# Shaping an antibody interface on a DUF4318 protein

A leucine at the start of a helix, touched by both antibody chains, marked the centre of this site on a DUF4318 domain-containing protein from Peptostreptococcaceae. Around it lay the rest of the helix, a neighbouring strand and loops rich in charged residues.

Target sequence: MGLFKKSIILDIEDPTKPRNLVETIKAVEKYCEENHQTCKFISDNEVEIDGVLYEVAEPEGTIMRGNYFVKIKEK

Starting antibody Fv: VH: QVQLVQSGAEVKKPGASVKVSCKASGYTSKDSSDEWVRQAPRQGLEWMGEILHLIDLPRLNQKFKDRVTMTRDTSTSTVYMELSSLRSEDTAVYYCARRNFGNHDEYWGQGTLVTVSS VL: DIVMTQTPLSLSVTPGQPASISCRSSQSLRIGGYSSSLYWYLHKPGQPPQLLIYEVSNRYSGVPDRFSGSGSGTDFTLKISRVEAEDVGVYYCMQYSFFTNTFGGGTKVEIK

Backbone model:
Amino acid sequence: MGLFKKSIILDIEDPTKPRNLVETIKAVEKYCEENHQTCKFISDNEVEIDGVLYEVAEPEGTIMRGNYFVKIKEK
Amino acid sequence: QVQLVQSGAEVKKPGASVKVSCKASGYTSKDSSDEWVRQAPRQGLEWMGEILHLIDLPRLNQKFKDRVTMTRDTSTSTVYMELSSLRSEDTAVYYCARRNFGNHDEYWGQGTLVTVSS
Amino acid sequence: DIVMTQTPLSLSVTPGQPASISCRSSQSLRIGGYSSSLYWYLHKPGQPPQLLIYEVSNRYSGVPDRFSGSGSGTDFTLKISRVEAEDVGVYYCMQYSFFTNTFGGGTKVEIK
């Protein structure tokens, strides 16, 4: 039956960090390090985590939340 | 101090390719990127793309995605921008720049004039 | 892409008088309390662009304190408190985001 593709949500909690690609990449790499997983970018929006390919979406956020987050989705 | 020295001016025919080099003297950092910006005559600045040192991969302006290749040779401290299928509107001065996102240092090459004409 | 719209297109300024340049983005460069990746450059003919202001309001090393940046969200301003002859050129705002980075259209500053 159909599989639910895995999604991982990474909060970027440091308010001094801008909303851009560099900080997004750092957040993904930090996630992999903290979870003891291998992390290999194959493009600016695609990363392999322990051999599984994920797409890195544009950072999202709202005024109500007070921070932004990065969603990465299994492809 | 980082100094960026670009290759010399080029004259090309429509349909050809051009490869501009940008040699860095000085330090490298994974917090840096090497960017390419151009300016056509009587036009504004246009960002073409960058190589992000964090992942050693390019991020390209969608306008140029099919015609631009950006590469980095760490052994010679040189970055390259190659633009293919040249048109007359690609006549411009092409600049490389290095930006450090950690300390905000920014350095620019001297520019390379590329002229596309019959 | 984020469109950066600058006004005015040109300024003609008497030496010693102030100048103000506006830059508006088509979408917010700041969400919540986060810093905005908004930059100001001066481009003089025959020279590469010069960074003036990084992240909205921070003067780059060596930039005189007569230059100041401000703004948030979609509206940003570069001010020159007293225009000098060396300030002549075309000023650009630029945003660095997850998308294609974009420059504003430029504002030419001249001395009367």

All structures and outcomes here came from computational prediction, and none was measured in an experiment. Residues are numbered sequentially along each chain, not by an antibody convention.

Initially, the heavy-chain CDR-H2 loop laid L52, L54, I55 and L57 across target L21, I25 and the F41–S43 strand, while light-chain F98 rested against target L21, T24 and V56–P59. Each step was made from, and compared with, the best design so far, called the baseline.

## The helix and its flanking loops

Step 1, heavy-chain F101Y/light-chain S35D, improved predicted binding. In CDR-H3, tyrosine kept the phenylalanine's contact with target V22 and also reached N20, a polar neighbour that may suit its hydroxyl. In CDR-L1, serine had touched target T16, whereas aspartate found no consistent partner. Nearby, light-chain Y34 gained contact with target R19, and light-chain I31 left target G61. Both replacements entered the baseline, though this step could not separate their contributions.

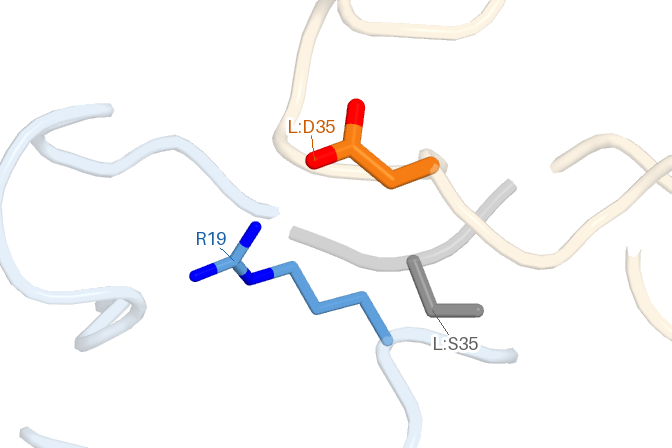
Light-chain S35D near target R19, with the old binder laid onto the new pose, the old side chain gray, the new orange and the target blue. These views use one predicted model apiece and draw its polar contacts as dashes; the text counts only contacts that most of the models share.

Step 2, heavy-chain D31Y/light-chain G32N, was predicted to diminish binding greatly. The CDR-H1 aspartate had formed a salt bridge with target K26, and the CDR-L1 glycine had grazed target R19 and E60. The variant could not be placed reliably on the target, so a lost charge pair and a crowded loop remained only possible explanations.

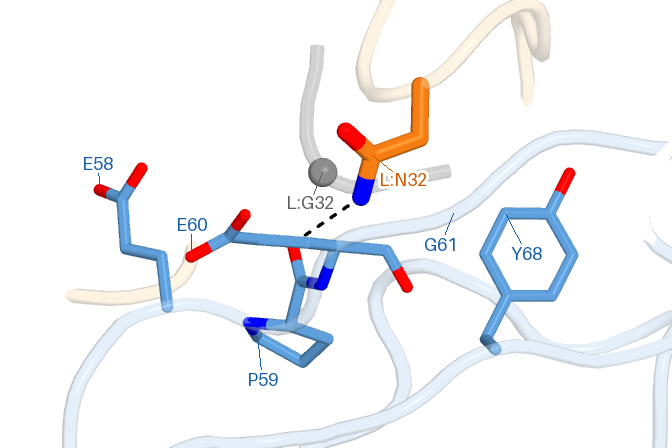
Light-chain G32N with target E58, P59, E60, G61 and Y68.

With light-chain I31H in step 3, predicted binding was reduced. This CDR-L1 isoleucine had no persistent contact in the baseline, and histidine only brushed target R19, E58 and Y68. Meanwhile, heavy-chain R59 lost its packing against target L21, a cost that those marginal contacts perhaps could not repay.

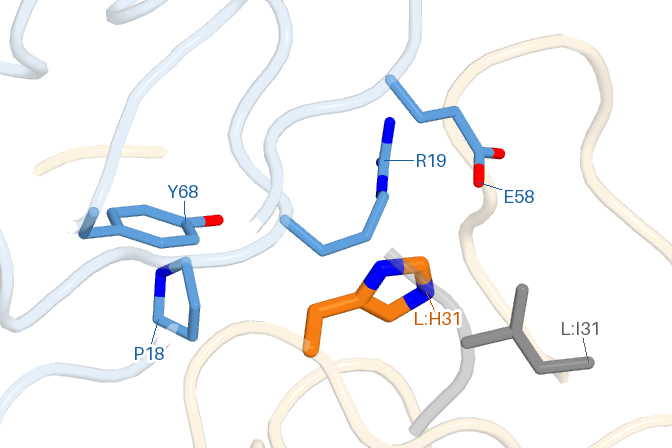
Light-chain I31H, overlaid on the new pose, with target P18, R19, E58 and Y68.

Step 4, light-chain D35L/Y96F, was expected to hurt binding. Neither old side chain had a steady hold on the target in this baseline. Leucine gained none, and the CDR-L3 phenylalanine merely skimmed target R19. The pose moved, taking R19 away from light-chain Y34 and toward heavy-chain E50, Y101 and R59. It formed a salt bridge with E50, but repulsion from R59 may have offset that gain.

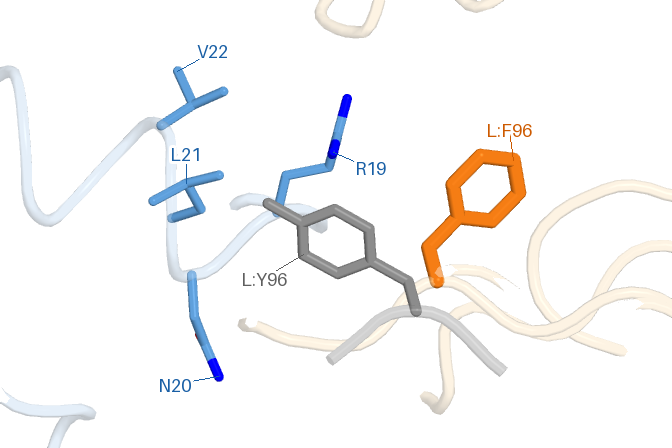
Light-chain Y96F with target R19, N20, L21 and V22.

Light-chain F98M, in step 5, left predicted binding essentially unchanged and was not kept. Methionine preserved this CDR-L3 position's contacts with target L21, T24, E58 and P59, while giving up V56 and A57. A flexible hydrophobic side chain apparently could do most of the ring's work.

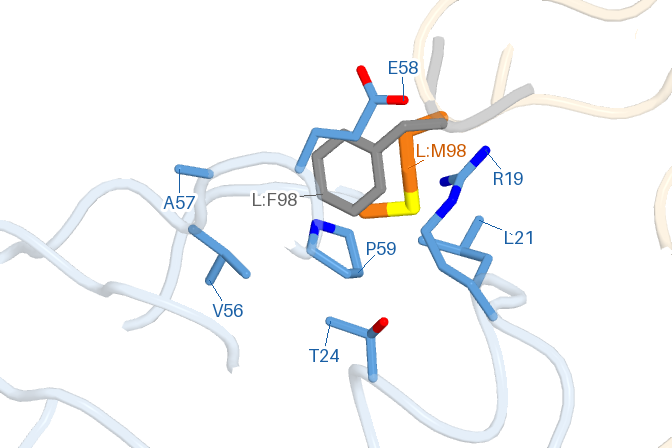
Light-chain F98M with target L21, T24 and V56–P59.

## The hydrophobic surface from helix to strand

Step 6 combined heavy-chain L54F/Y101F, and predicted binding fell sharply. The leucine had rested on target I25 and K26, and the tyrosine on target N20 and V22. No dependable pose emerged for the variant. A ring at position 54 may have been too bulky beside the helix, but its effect could not be separated from the loss of the tyrosine hydroxyl.

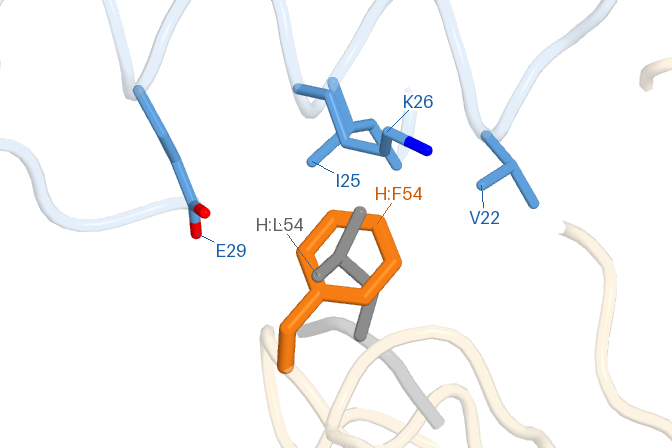
Heavy-chain L54F with target V22, I25, K26 and E29.

The step 7 variant, heavy-chain Y101S/light-chain F98L, was predicted to bind more weakly. Serine made only glancing contact with target P18, N20 and V22. Leucine retained target L21, E58 and P59 but lost T24, V56 and A57. Both smaller side chains thus covered less of the site, which a new contact between light-chain I31 and target E60 seemingly did not make up for.

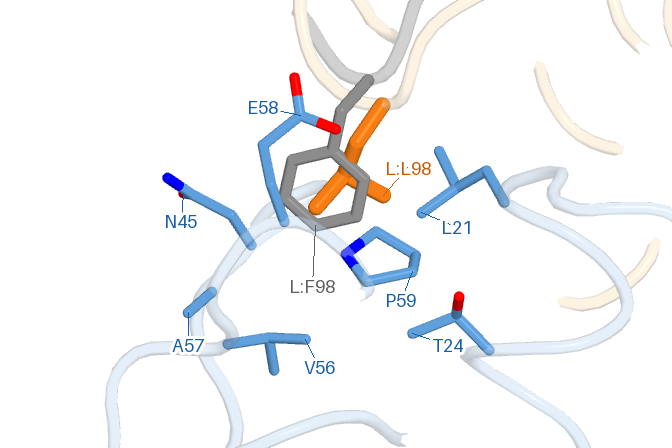
Light-chain F98L with target L21, T24, N45 and V56–P59.

In step 8, heavy-chain L57M greatly reduced predicted binding. Leucine had sat against target F41, I42 and S43, whereas methionine scarcely reached them, and light-chain Y34 also lost target R19. The strand appeared to prefer leucine's compact, branched shape to a more flexible chain.

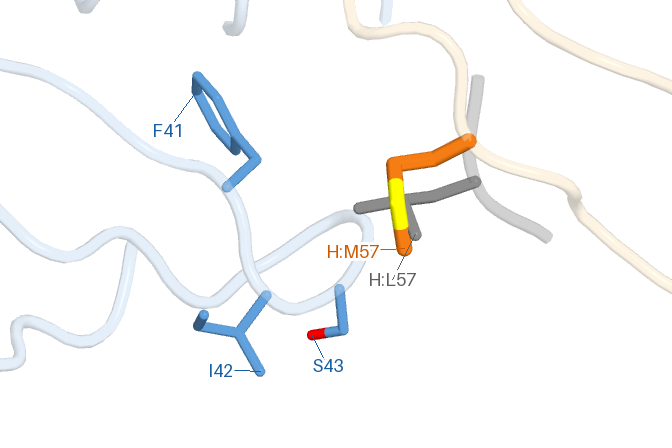
Heavy-chain L57M with target F41, I42 and S43.

Step 9, heavy-chain L54I, was predicted to boost binding and joined the baseline. Isoleucine touched target I25 and K26 just as leucine had, so its partners did not explain the gain. Branching closer to the backbone may have fitted the helix better without adding bulk.

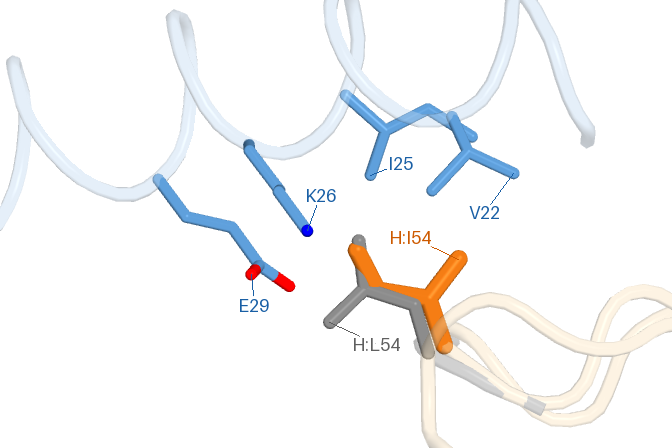
Heavy-chain L54I with target V22, I25, K26 and E29.

## The polar rim and the strand

After step 10, heavy-chain G102N/light-chain Y34F, predicted binding was about the same, and the baseline stood. Where the CDR-H3 glycine had no regular partner, asparagine hydrogen-bonded to target N20 and E23. The CDR-L1 tyrosine by then touched target R19, N20 and L21, but phenylalanine kept only R19. A gain and a loss may have cancelled, or neither mattered much.

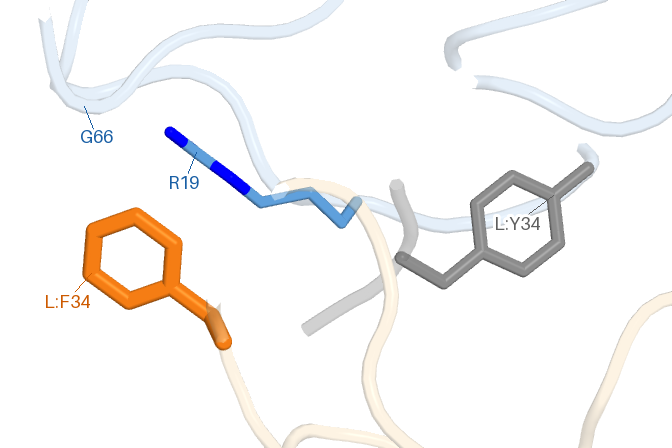
Light-chain Y34F, overlaid on the new pose, with target R19 and G66.

Heavy-chain Y101L, in step 11, was predicted to diminish binding. Leucine still met target V22 but lost the tyrosine's packing and backbone hydrogen bond with target N20. This single replacement suggested that hydrophobic character alone was insufficient, and that reaching both residues mattered.

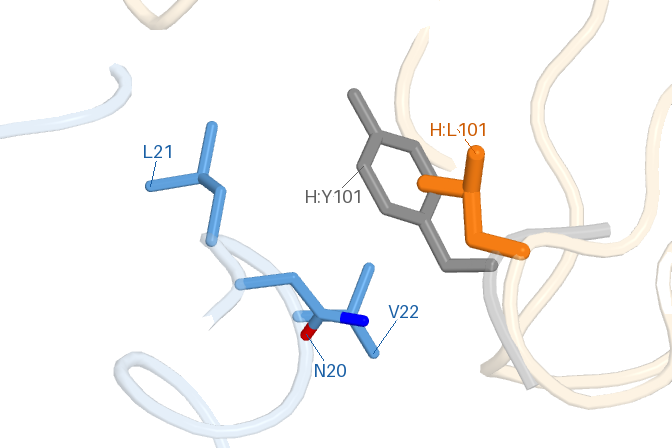
Heavy-chain Y101L with target N20, L21 and V22.

Step 12 paired heavy-chain L57I/light-chain G32S and reduced predicted binding. Isoleucine kept the contacts with target F41–S43. Glycine had lightly touched target E58–E60, while serine brushed only E60. Heavy-chain R59 even gained a salt bridge with target D44, so the contacts offered no clear cause, and neither replacement could be singled out.

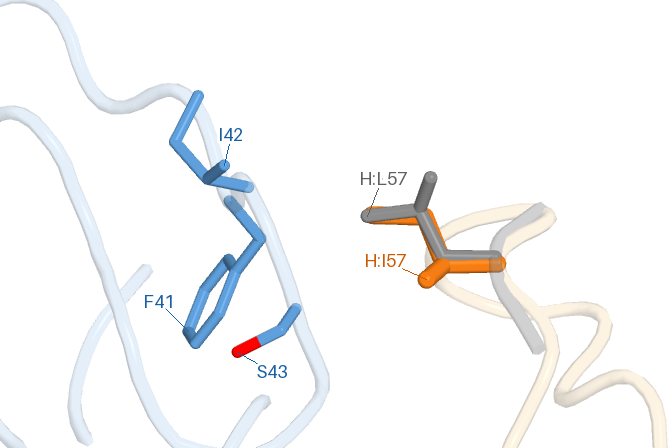
Heavy-chain L57I with target F41, I42 and S43.

In step 13, heavy-chain G102R was expected to hurt binding. Unlike glycine, arginine engaged the helix, forming a salt bridge with target E23, but it also brought its positive charge near target K26. That repulsion, which the neutral asparagine of step 10 avoided, may have outweighed the attraction.

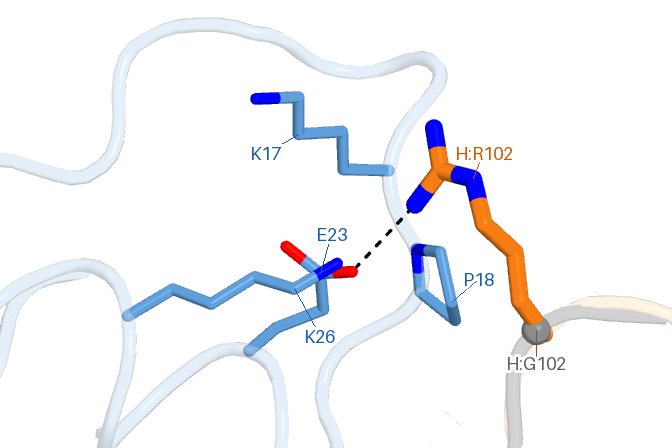
Heavy-chain G102R with target K17, P18, E23 and K26.

The step 14 variant, light-chain D35G, was predicted to bind far more weakly. Although the aspartate had lacked a steady partner when introduced, in the current baseline it lay against target R19 and hydrogen-bonded to its backbone. Glycine lost these contacts, and heavy-chain Y101 lost its hold on target N20. Removing the side chain probably also loosened CDR-L1, which would explain why even a backbone-to-backbone bond disappeared.

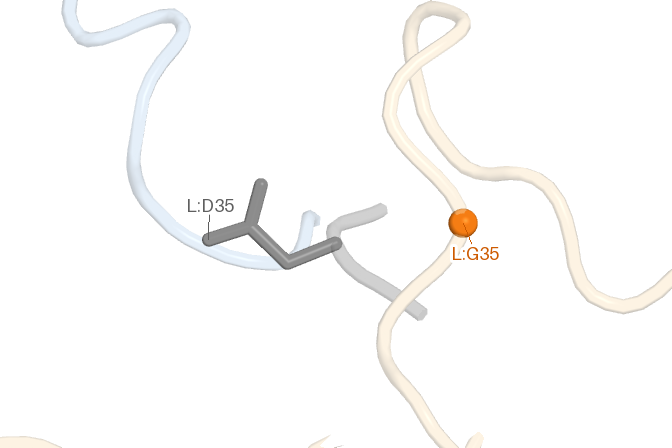
Light-chain D35G, overlaid on the new pose, with no target residue near enough to draw.

Step 15, heavy-chain I55V, reduced predicted binding. Both side chains spanned target I25 on the helix and F41 on the strand. With the partners unchanged, one plausible explanation was that valine, a carbon smaller, filled the space between them less completely.

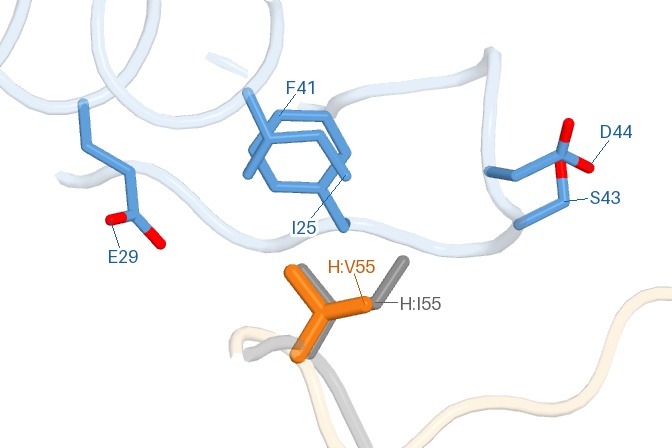
Heavy-chain I55V with target I25, E29, F41, S43 and D44.

## The whole interface

The best design came from step 9. It carried heavy-chain L54I/F101Y and light-chain S35D, and was predicted to bind much more tightly than the start, with a confidently modelled interface.

Final antibody Fv: VH: QVQLVQSGAEVKKPGASVKVSCKASGYTSKDSSDEWVRQAPRQGLEWMGEILHIIDLPRLNQKFKDRVTMTRDTSTSTVYMELSSLRSEDTAVYYCARRNYGNHDEYWGQGTLVTVSS VL: DIVMTQTPLSLSVTPGQPASISCRSSQSLRIGGYDSSLYWYLHKPGQPPQLLIYEVSNRYSGVPDRFSGSGSGTDFTLKISRVEAEDVGVYYCMQYSFFTNTFGGGTKVEIK

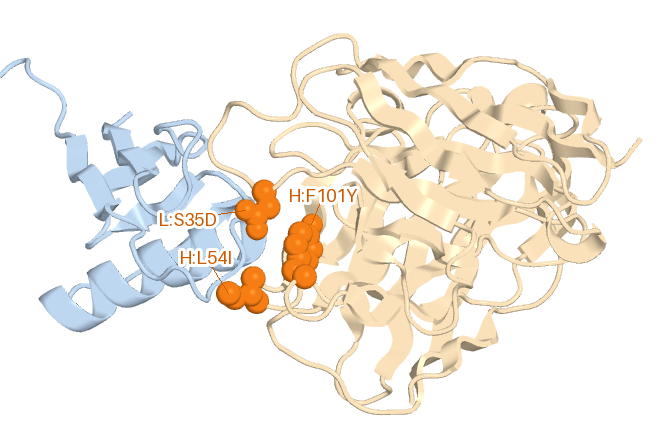
The final complex, with the target pale blue, the binder pale orange and side chains that differ from the start as orange spheres.

Across the helix and strand, the predictions favored precisely shaped aliphatic side chains: heavy-chain I54, I55 and L57. Target L21 was surrounded by heavy-chain L52 and R59, neither of them varied, and by light-chain Y34 and F98, the latter replaceable by methionine. Near target R19 and N20, the predictions favored heavy-chain Y101 and light-chain D35, which combined packing with backbone hydrogen bonds. Heavy-chain D31 supplied a negative charge opposite target K26, though it was never tested alone.

The changes to avoid, by these predictions, were methionine at heavy-chain 57, smaller side chains at heavy-chain 55 and 101, arginine at heavy-chain 102, histidine at light-chain 31 and glycine at light-chain 35. Overall, they favored close fit over additional salt bridges near like charges.